The enhancer of yellow 2 transcription factor from Entamoeba poses a problem of mixed chemistry: its helices offer long stretches of nonpolar surface, interrupted by charged side chains. A binder must cover the greasy parts while leaving those charges either paired or in water.

The target sequence is: MTTNLETNQVEYFVQNPASEAIVMKSYTKLSECGWRQYMIGKIGEDLRTLTESGVHPERLTEQKLEEIVQKHLDDFPPEIMNELMSDIIGFYEKA

The starting design, a 65-residue minibinder, is: SLEEHHQRLAEKVSAKIAGKMVEKMDKEIEGMGGEERKLYRLAILTFGVIMYSILMDILTTVFAQ

This is the structural model for those sequences.
């Protein structure tokens, strides 16, 4: 049976309170493994360097912020992504 | 305002990062069933929501003090 995960299913998942629990669980795990703190520190350092070089906060561009984030994103823990997928599968199996 | 500018940046960047992750993973999940691929895309979009929260935290910490 096809559950049509396109527009309807995405909106159902996002608006459902259970999805908030899944997001919070993943957020907590990223904090526990240190990845969140690592990203905040590294991205924050790069942003502060920009402001010290004369870039005003209002002039921060989407492209520049994306560049900074992408530079540090390679260290994302794959086991957390796998666990998030398992949680989402479990969400739909209980529905 | 500066807060509105940073909110838009966080929203756009988190969405763009999630979209790039979907594109990168499409080849790696090509052998999955159609429903499984959709669930994987939802996981990546959920990661995008997490990235939005992280980006707002960073921007607030660095610029709004």
């Amino acid at each position: 049976m096809t559950t049509n995960l396109e527009t309807n299913q995405v909106e159902y998942f996002v608006q459902n309170p259970a999805s908030e629990a899944i997001v919070m669980k993943s957020y907590t795990k990223l904090s526990e493994c240190g990845w969140r703190q690592y990203m905040i520190g590294k991205i924050g350092e790069d942003l502060r360097t920009l402001t010290e070089s004369g870039v005003h906060p209002e002039r921060l561009t989407e492209q520049k912020l994306e560049e900074i984030v992408q530079k540090h994103l390679d260290d994302f823990p794959p086991e957390i992504m796998n666990e998030l997928m398992s949680d989402i599968i479990g969400f739909y199996e209980k529905a | 305002s500066l807060e509105e500018h940073h909110q838009r940046l966080a929203e756009k960047v988190s969405a763009k990062i999630a979209g790039k992750m979907v594109e990168k993973m499409d080849k790696e999940i090509e052998g999955m069933g159609g429903e499984e691929r959709k669930l994987y895309r939802l996981a990546i979009l959920t990661f995008g929501v997490i990235m939005y929260s992280i980006l707002m935290d960073i921007l607030t910490t660095v610029f709004a003090q």

All structures and effects described here are computed, not measured.

At the start, the binder's first helix runs along a target segment from Pro57 to Val69, using Lys16 and Lys20 to meet its glutamates. The second helix lays hydrophobic residues against target side chains such as Trp35, Ile43 and Tyr92, while binder Asp57 pairs with target Arg36. Each variant makes substitutions in the best binder so far, the current lead, and is compared with it.

Swapped into the starting design, His6Tyr and Ala43Trp barely alter predicted binding. Binder Tyr6 rests on target Pro57 but gives up the histidine's hydrogen bond to that backbone. Binder Trp43 keeps target Met85 and exchanges Leu84 for Met81 and Ile88. A large ring apparently fits here, although opposing effects could be cancelling. The starting design remains the current lead.

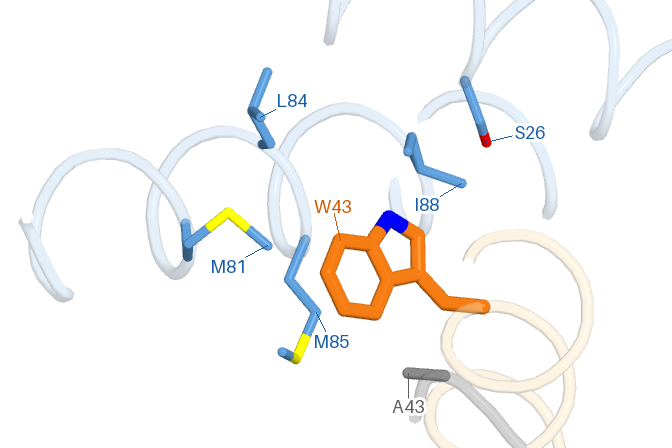
Ala43Trp near target Met81, Leu84, Met85 and Ile88, with the old side chain gray, the new one orange and target residues blue. Only one of the repeated predictions is pictured each time, with dashes for its possible hydrogen bonds; the discussion ignores those that don't recur across predictions.

Introducing Ile58Val raises predicted binding. Although one carbon smaller, the valine retains target Ile40 and Ile43 and adds Leu47, while binder Ile17 picks up target Gln70. The shorter branch may let the helix settle more comfortably against this nonpolar patch. This variant becomes the current lead.

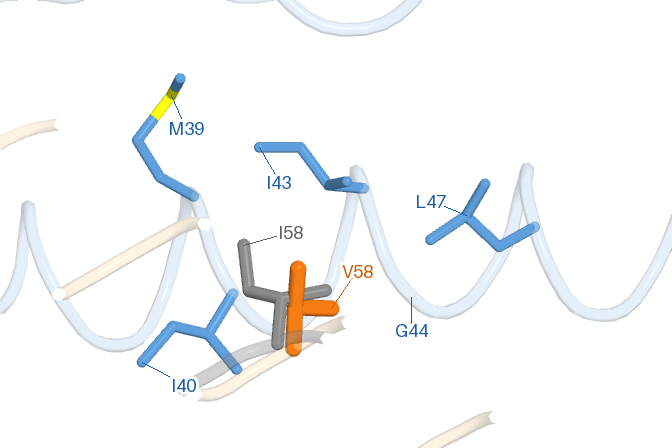
Ile58Val beside target Ile40, Ile43 and Leu47.

What Leu9Ile and Arg41His produce is essentially unaltered binding in the prediction. Binder residue 9 stays against target Leu60 and Glu62, trading Thr61 for Leu65, a modest change befitting a swap between isomers. Binder Arg41 only grazes target Glu6 and Gln9, so the histidine, which finds no lasting partner, has little to lose. Neither substitution is kept.

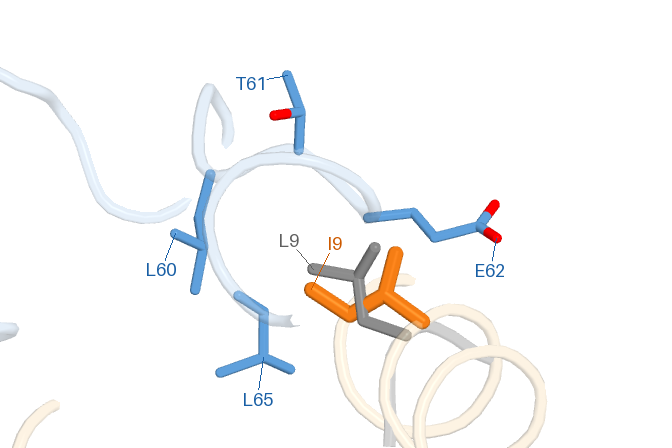
Leu9Ile among target Leu60, Thr61, Glu62 and Leu65.

Together, His6Leu and Phe63Val are predicted to weaken binding. The leucine side chain cannot hydrogen bond to the backbone of target Pro57. At the binder's other end, Phe63 spans target Leu47 and Pro57, whereas valine reaches only the proline, and binder Val58 loses Leu47 too. Either substitution could be responsible, and both are dropped.

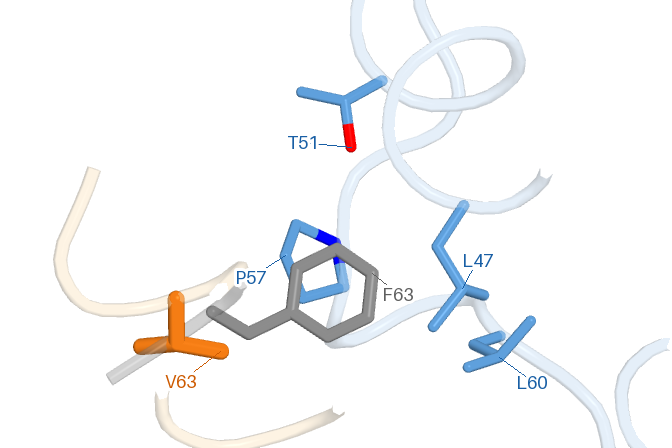
Phe63Val with target Leu47, Thr51, Pro57 and Leu60.

With His5Tyr and Lys16Arg, modelled binding improves greatly over the current lead. Binder Tyr5 still lies against target Glu58 and keeps the hydrogen bond to the Leu60 backbone, though not the one to Glu58. Binder Arg16 forms the same salt bridges as lysine, to target Glu62 and Glu66. Farther away, binder Met21, Val22 and Tyr40 gain target Met85, Leu5 and Ile89, respectively. The local contacts do not explain so large a gain, and neither substitution can claim it alone. Both are carried forward.

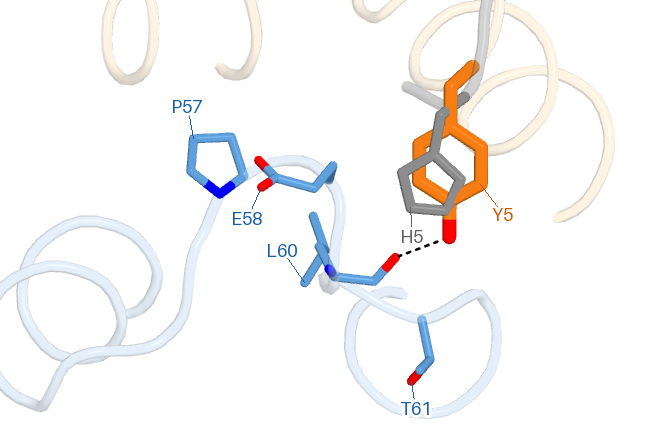
His5Tyr beside target Pro57, Glu58, Leu60 and Thr61.

Swapped into the current lead, the reversal Val58Ile severely impairs predicted binding. The binder shifts on the target, and residue 58 keeps target Ile43 but exchanges Leu47 for Met39. Binder Met21 and Val22 lose their new partners. In this sequence, the extra carbon seems to be accommodated only by reseating the binder, so Val58 stays.

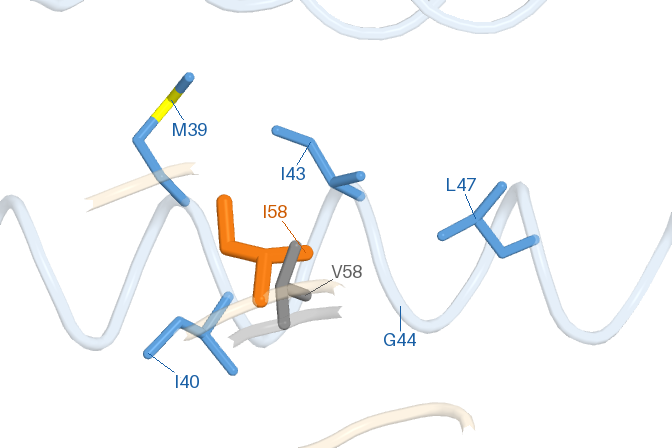
Val58Ile with target Met39, Ile43 and Leu47.

Introducing Ile17Leu and Ile50Phe sharply lowers expected binding. Binder Leu17 adds target Gln70 to Val69, and binder Phe50 adds target Val23 to Ser26, Tyr27 and Leu30. Yet binder Met21 and Val22 again lose their contacts. The new shapes may disturb the fit elsewhere, a reminder that a side chain touching more residues need not improve the whole interface. The pair is discarded.

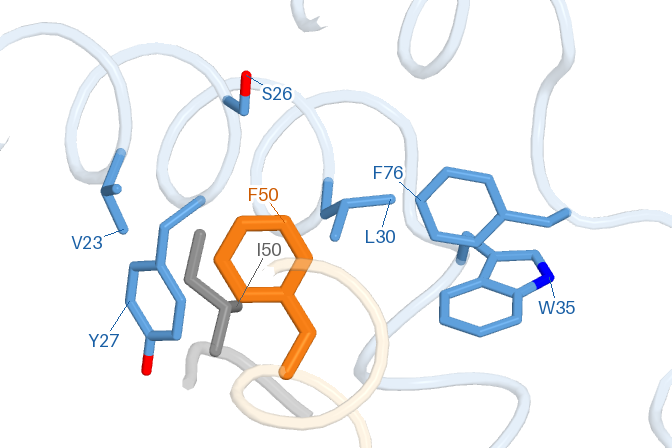
Ile50Phe facing target Val23, Ser26, Tyr27 and Leu30.

What Phe47Leu and Leu55Tyr produce is much weaker predicted binding. The variant cannot be placed reliably on the target, so only the old contacts offer clues. Binder Phe47 sits against target Trp35, Met81 and Met85, good company for an aromatic ring, while binder Leu55 brushes target Ile43, Leu65 and Val69. Removing that ring could be costly, as could pushing a hydroxyl into nonpolar surroundings. The current lead stands.

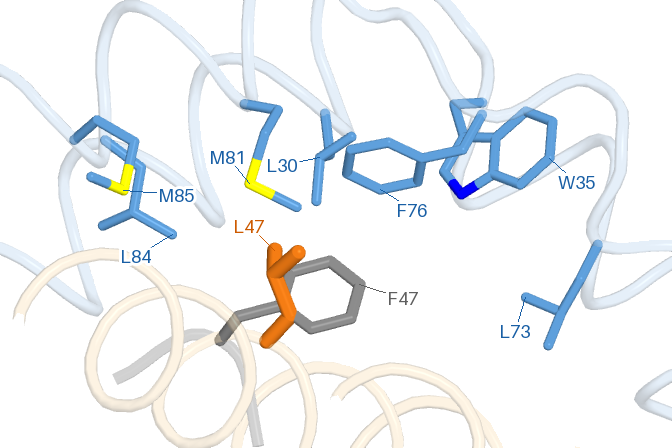
Phe47Leu with target Trp35, Met81 and Met85.

On its own, Arg41Asp is predicted to weaken binding. In the current lead, binder Arg41 merely skims target Asn4, Leu5 and Gln9, and aspartate holds no stable contact, so direct interactions explain little. One possibility is that a negative charge is unwelcome near target Glu6, which would fit the earlier tolerance of a largely neutral histidine. Arginine is retained.

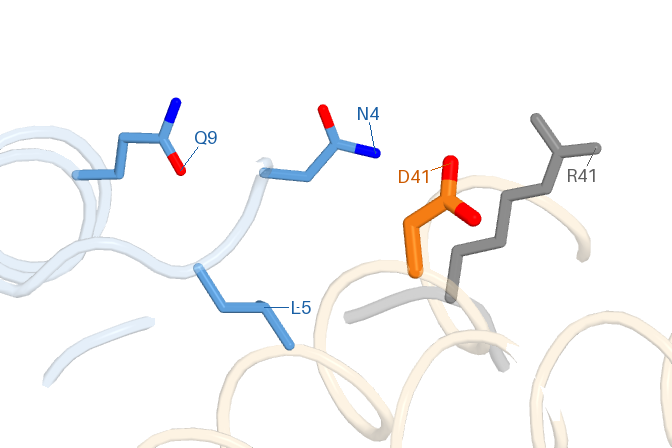
Arg41Asp near target Asn4, Leu5 and Gln9.

With Leu39Ala, computed binding deteriorates relative to the current lead. The leucine reaches target Tyr92 and Glu93, whereas alanine's methyl meets only Ile89. Binder Thr46 also loses its hydrogen bond to target Tyr92, suggesting that the leucine helps position this stretch of helix against the tyrosine. Leu39 stays.

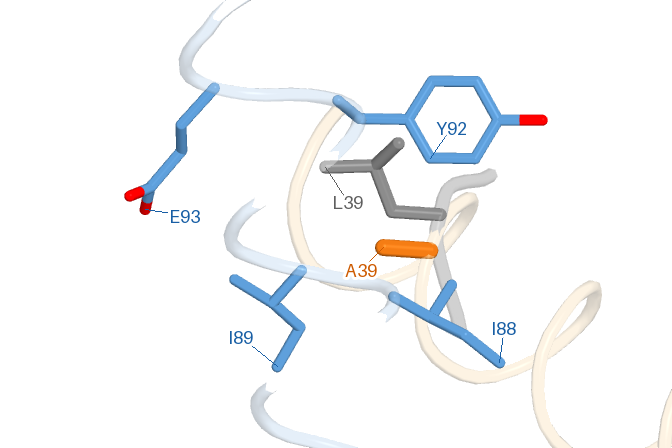
Leu39Ala beside target Ile89, Tyr92 and Glu93.

Placed in the current lead, Leu39Phe and Ala43Gly strongly impair modelled binding. Binder Phe39 keeps target Tyr92 but trades Glu93 for Phe91. Binder Ala43 nestles against target Ile88 and Ile89, while glycine scarcely reaches Ile88. Glycine both removes a packing methyl and tends to destabilize helices, though the ring at 39 may share the blame. Neither is adopted.

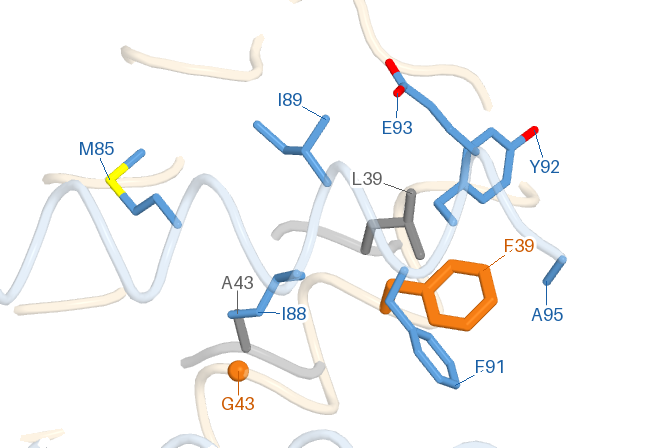
Leu39Phe and Ala43Gly against target Ile88, Ile89, Phe91, Tyr92 and Glu93.

Introducing Lys20Phe and Arg41Trp lowers predicted binding by a wide margin. Binder residue 20 surrenders its salt bridge with target Glu66 and leans on Gln70 instead. Binder Trp41 finds no consistent partner, so its large ring appears to gain nothing from the target. The lost charge pair and the unused bulk are both plausible costs, and the variant is set aside.

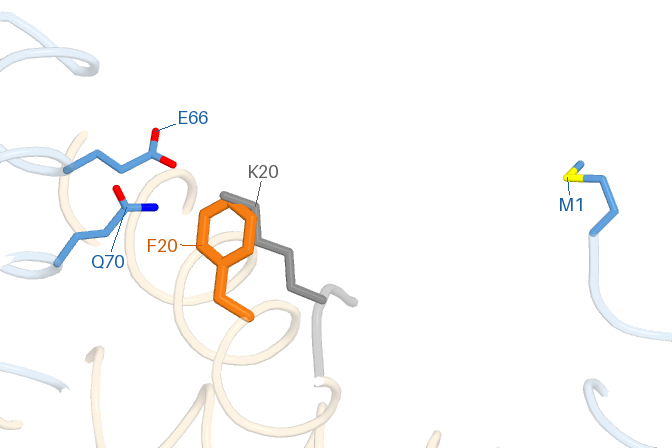
Lys20Phe with target Met1, Glu66 and Gln70.

What Leu55Phe and Val58Ile produce is tighter predicted binding. Where binder Leu55 makes only glancing contact, phenylalanine sits against target Val69 and Leu73. The binder moves, taking residue 58 from target Ile43 and Leu47 to Trp35, Met39 and Ile40, and bringing binder Met25 onto target Met81 and Met85. Val58Ile alone is strongly unfavorable in this same background, so Phe55 makes the difference, perhaps by supporting a position in which isoleucine fits. This variant becomes the current lead.

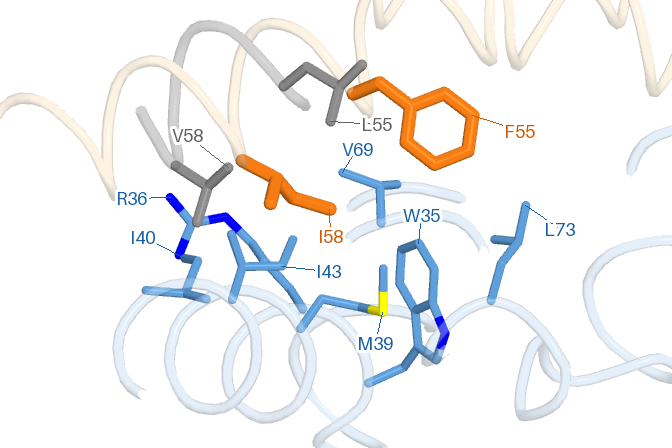
Leu55Phe and Val58Ile with target Trp35, Met39, Ile40, Val69 and Leu73, the old binder overlaid on the new pose.

The pair Thr46Val and Val62Ile is predicted to weaken binding greatly. Binder Thr46 touches target Phe13, Ile88 and Tyr92 and hydrogen bonds to the tyrosine. Valine has a similar shape but no hydroxyl, and in a shifted complex it meets target Phe13, Val23 and Leu84. Binder residue 62 moves from target Ile40 and Ile43 to Gly44 and Leu47. Losing the polar anchor or adding bulk could drive this rearrangement, and neither change is kept.

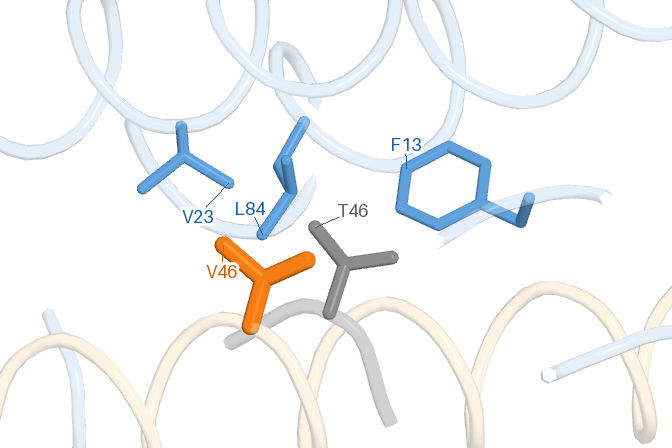
Thr46Val with target Phe13, Val23 and Leu84, the old binder overlaid on the new pose.

With Ile50Gln, expected binding holds steady. The isoleucine contacts target Phe13, Val23, Leu84 and Ile88, of which glutamine keeps only Val23, while binder Ala43 gains target Met85. A polar group would ordinarily be costly in such a greasy spot, and the contacts do not account for this tolerance. The current lead keeps Ile50.

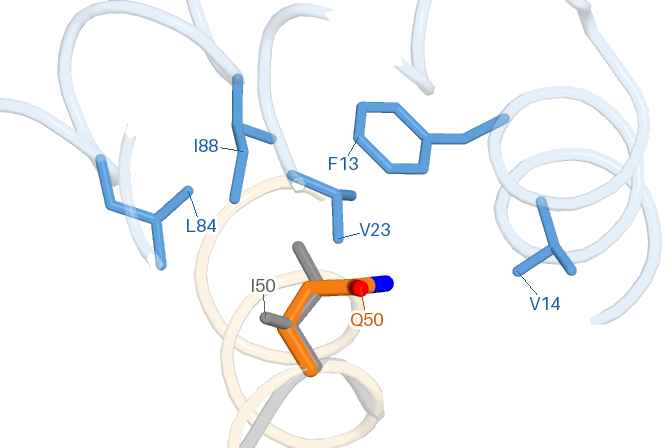
Ile50Gln among target Phe13, Val23, Leu84 and Ile88.

Swapped into the current lead, Leu9Tyr and Lys20Ile leave computed binding about the same. Binder Tyr9 hydrogen bonds to the backbone of target Leu60 and adds Thr61 and Leu65, but binder Tyr5 and His6 lose their bonds to the target backbone. Binder Ile20 touches target Gln70 in place of the Glu66 salt bridge, while binder Lys12 gains a bridge to target Glu62. Gains and losses seem to balance, and the lead is unchanged.

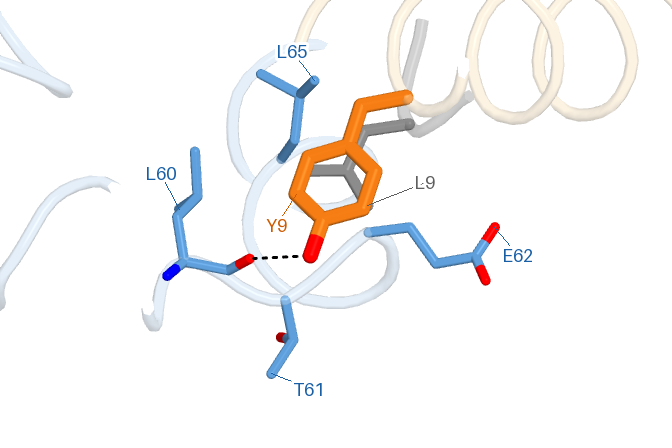
Leu9Tyr beside target Leu60, Thr61, Glu62 and Leu65.

Introducing Ala43Phe and Ile44Glu lowers predicted binding. Binder Phe43 keeps target Ile88 and Ile89 and adds Tyr92, while binder Glu44 loses the isoleucine's faint contact with target Met85. The ring may crowd its neighbors, or the charge may sit poorly beside a nonpolar surface. Since tryptophan at 43 is tolerated in an earlier background, size alone is a doubtful explanation. Both substitutions are dropped.

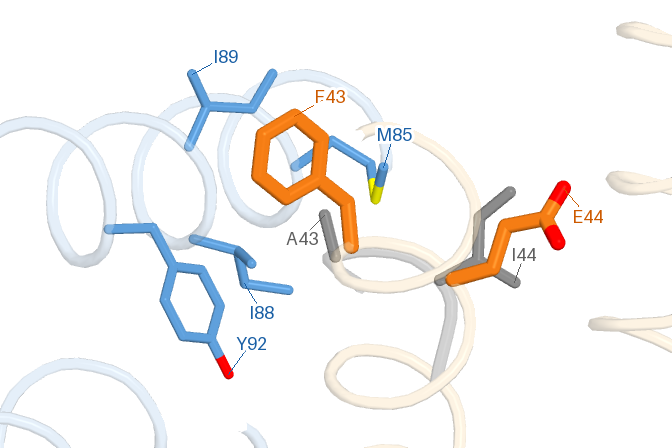
Ala43Phe and Ile44Glu near target Met85, Ile88, Ile89 and Tyr92.

The best design overall carries His5Tyr, Lys16Arg and Leu55Phe, with residue 58 back at its original isoleucine. It is predicted to bind far better than the start, through a confidently modelled interface.

Its sequence is: SLEEYHQRLAEKVSARIAGKMVEKMDKEIEGMGGEERKLYRLAILTFGVIMYSIFMDILTTVFAQ

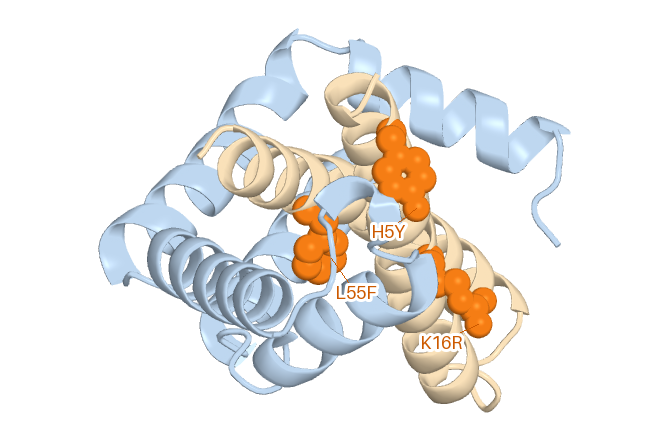
The whole final complex, with the target pale blue, the binder pale orange and side chains that differ from the start as orange spheres.

On the binder's first helix, the predictions favor hydrogen bonding to the target backbone around Pro57 and Leu60, and positive charge near target Glu62 and Glu66. Tyr5 and Arg16 are favored as a pair, alongside His6 and Lys20, though some of these polar contacts can be traded for others. On the second helix, they favor a mostly hydrophobic face: Leu39 and Ala43 against target Ile89, Phe47 against target Met81 and Met85, Phe55 against target Val69 and Leu73, and Phe63 against target Leu60 and Leu65. The best design also pairs binder Arg41 with target Glu6, Thr46 with target Tyr92, and Asp57 with target Arg36. Binder position 58 depends on context, with valine preferred beside Leu55 and isoleucine working beside Phe55, while positions 9 and 50 accept some variation.

The clearest things to avoid in the binder, by these predictions, are aspartate at 41 and trimming Leu39 to alanine. Paired substitutions also counsel against shrinking the rings at 47 and 63, putting glycine at 43 or glutamate at 44, removing the hydroxyl at 46, and adding aromatic bulk indiscriminately, although those individual costs remain uncertain.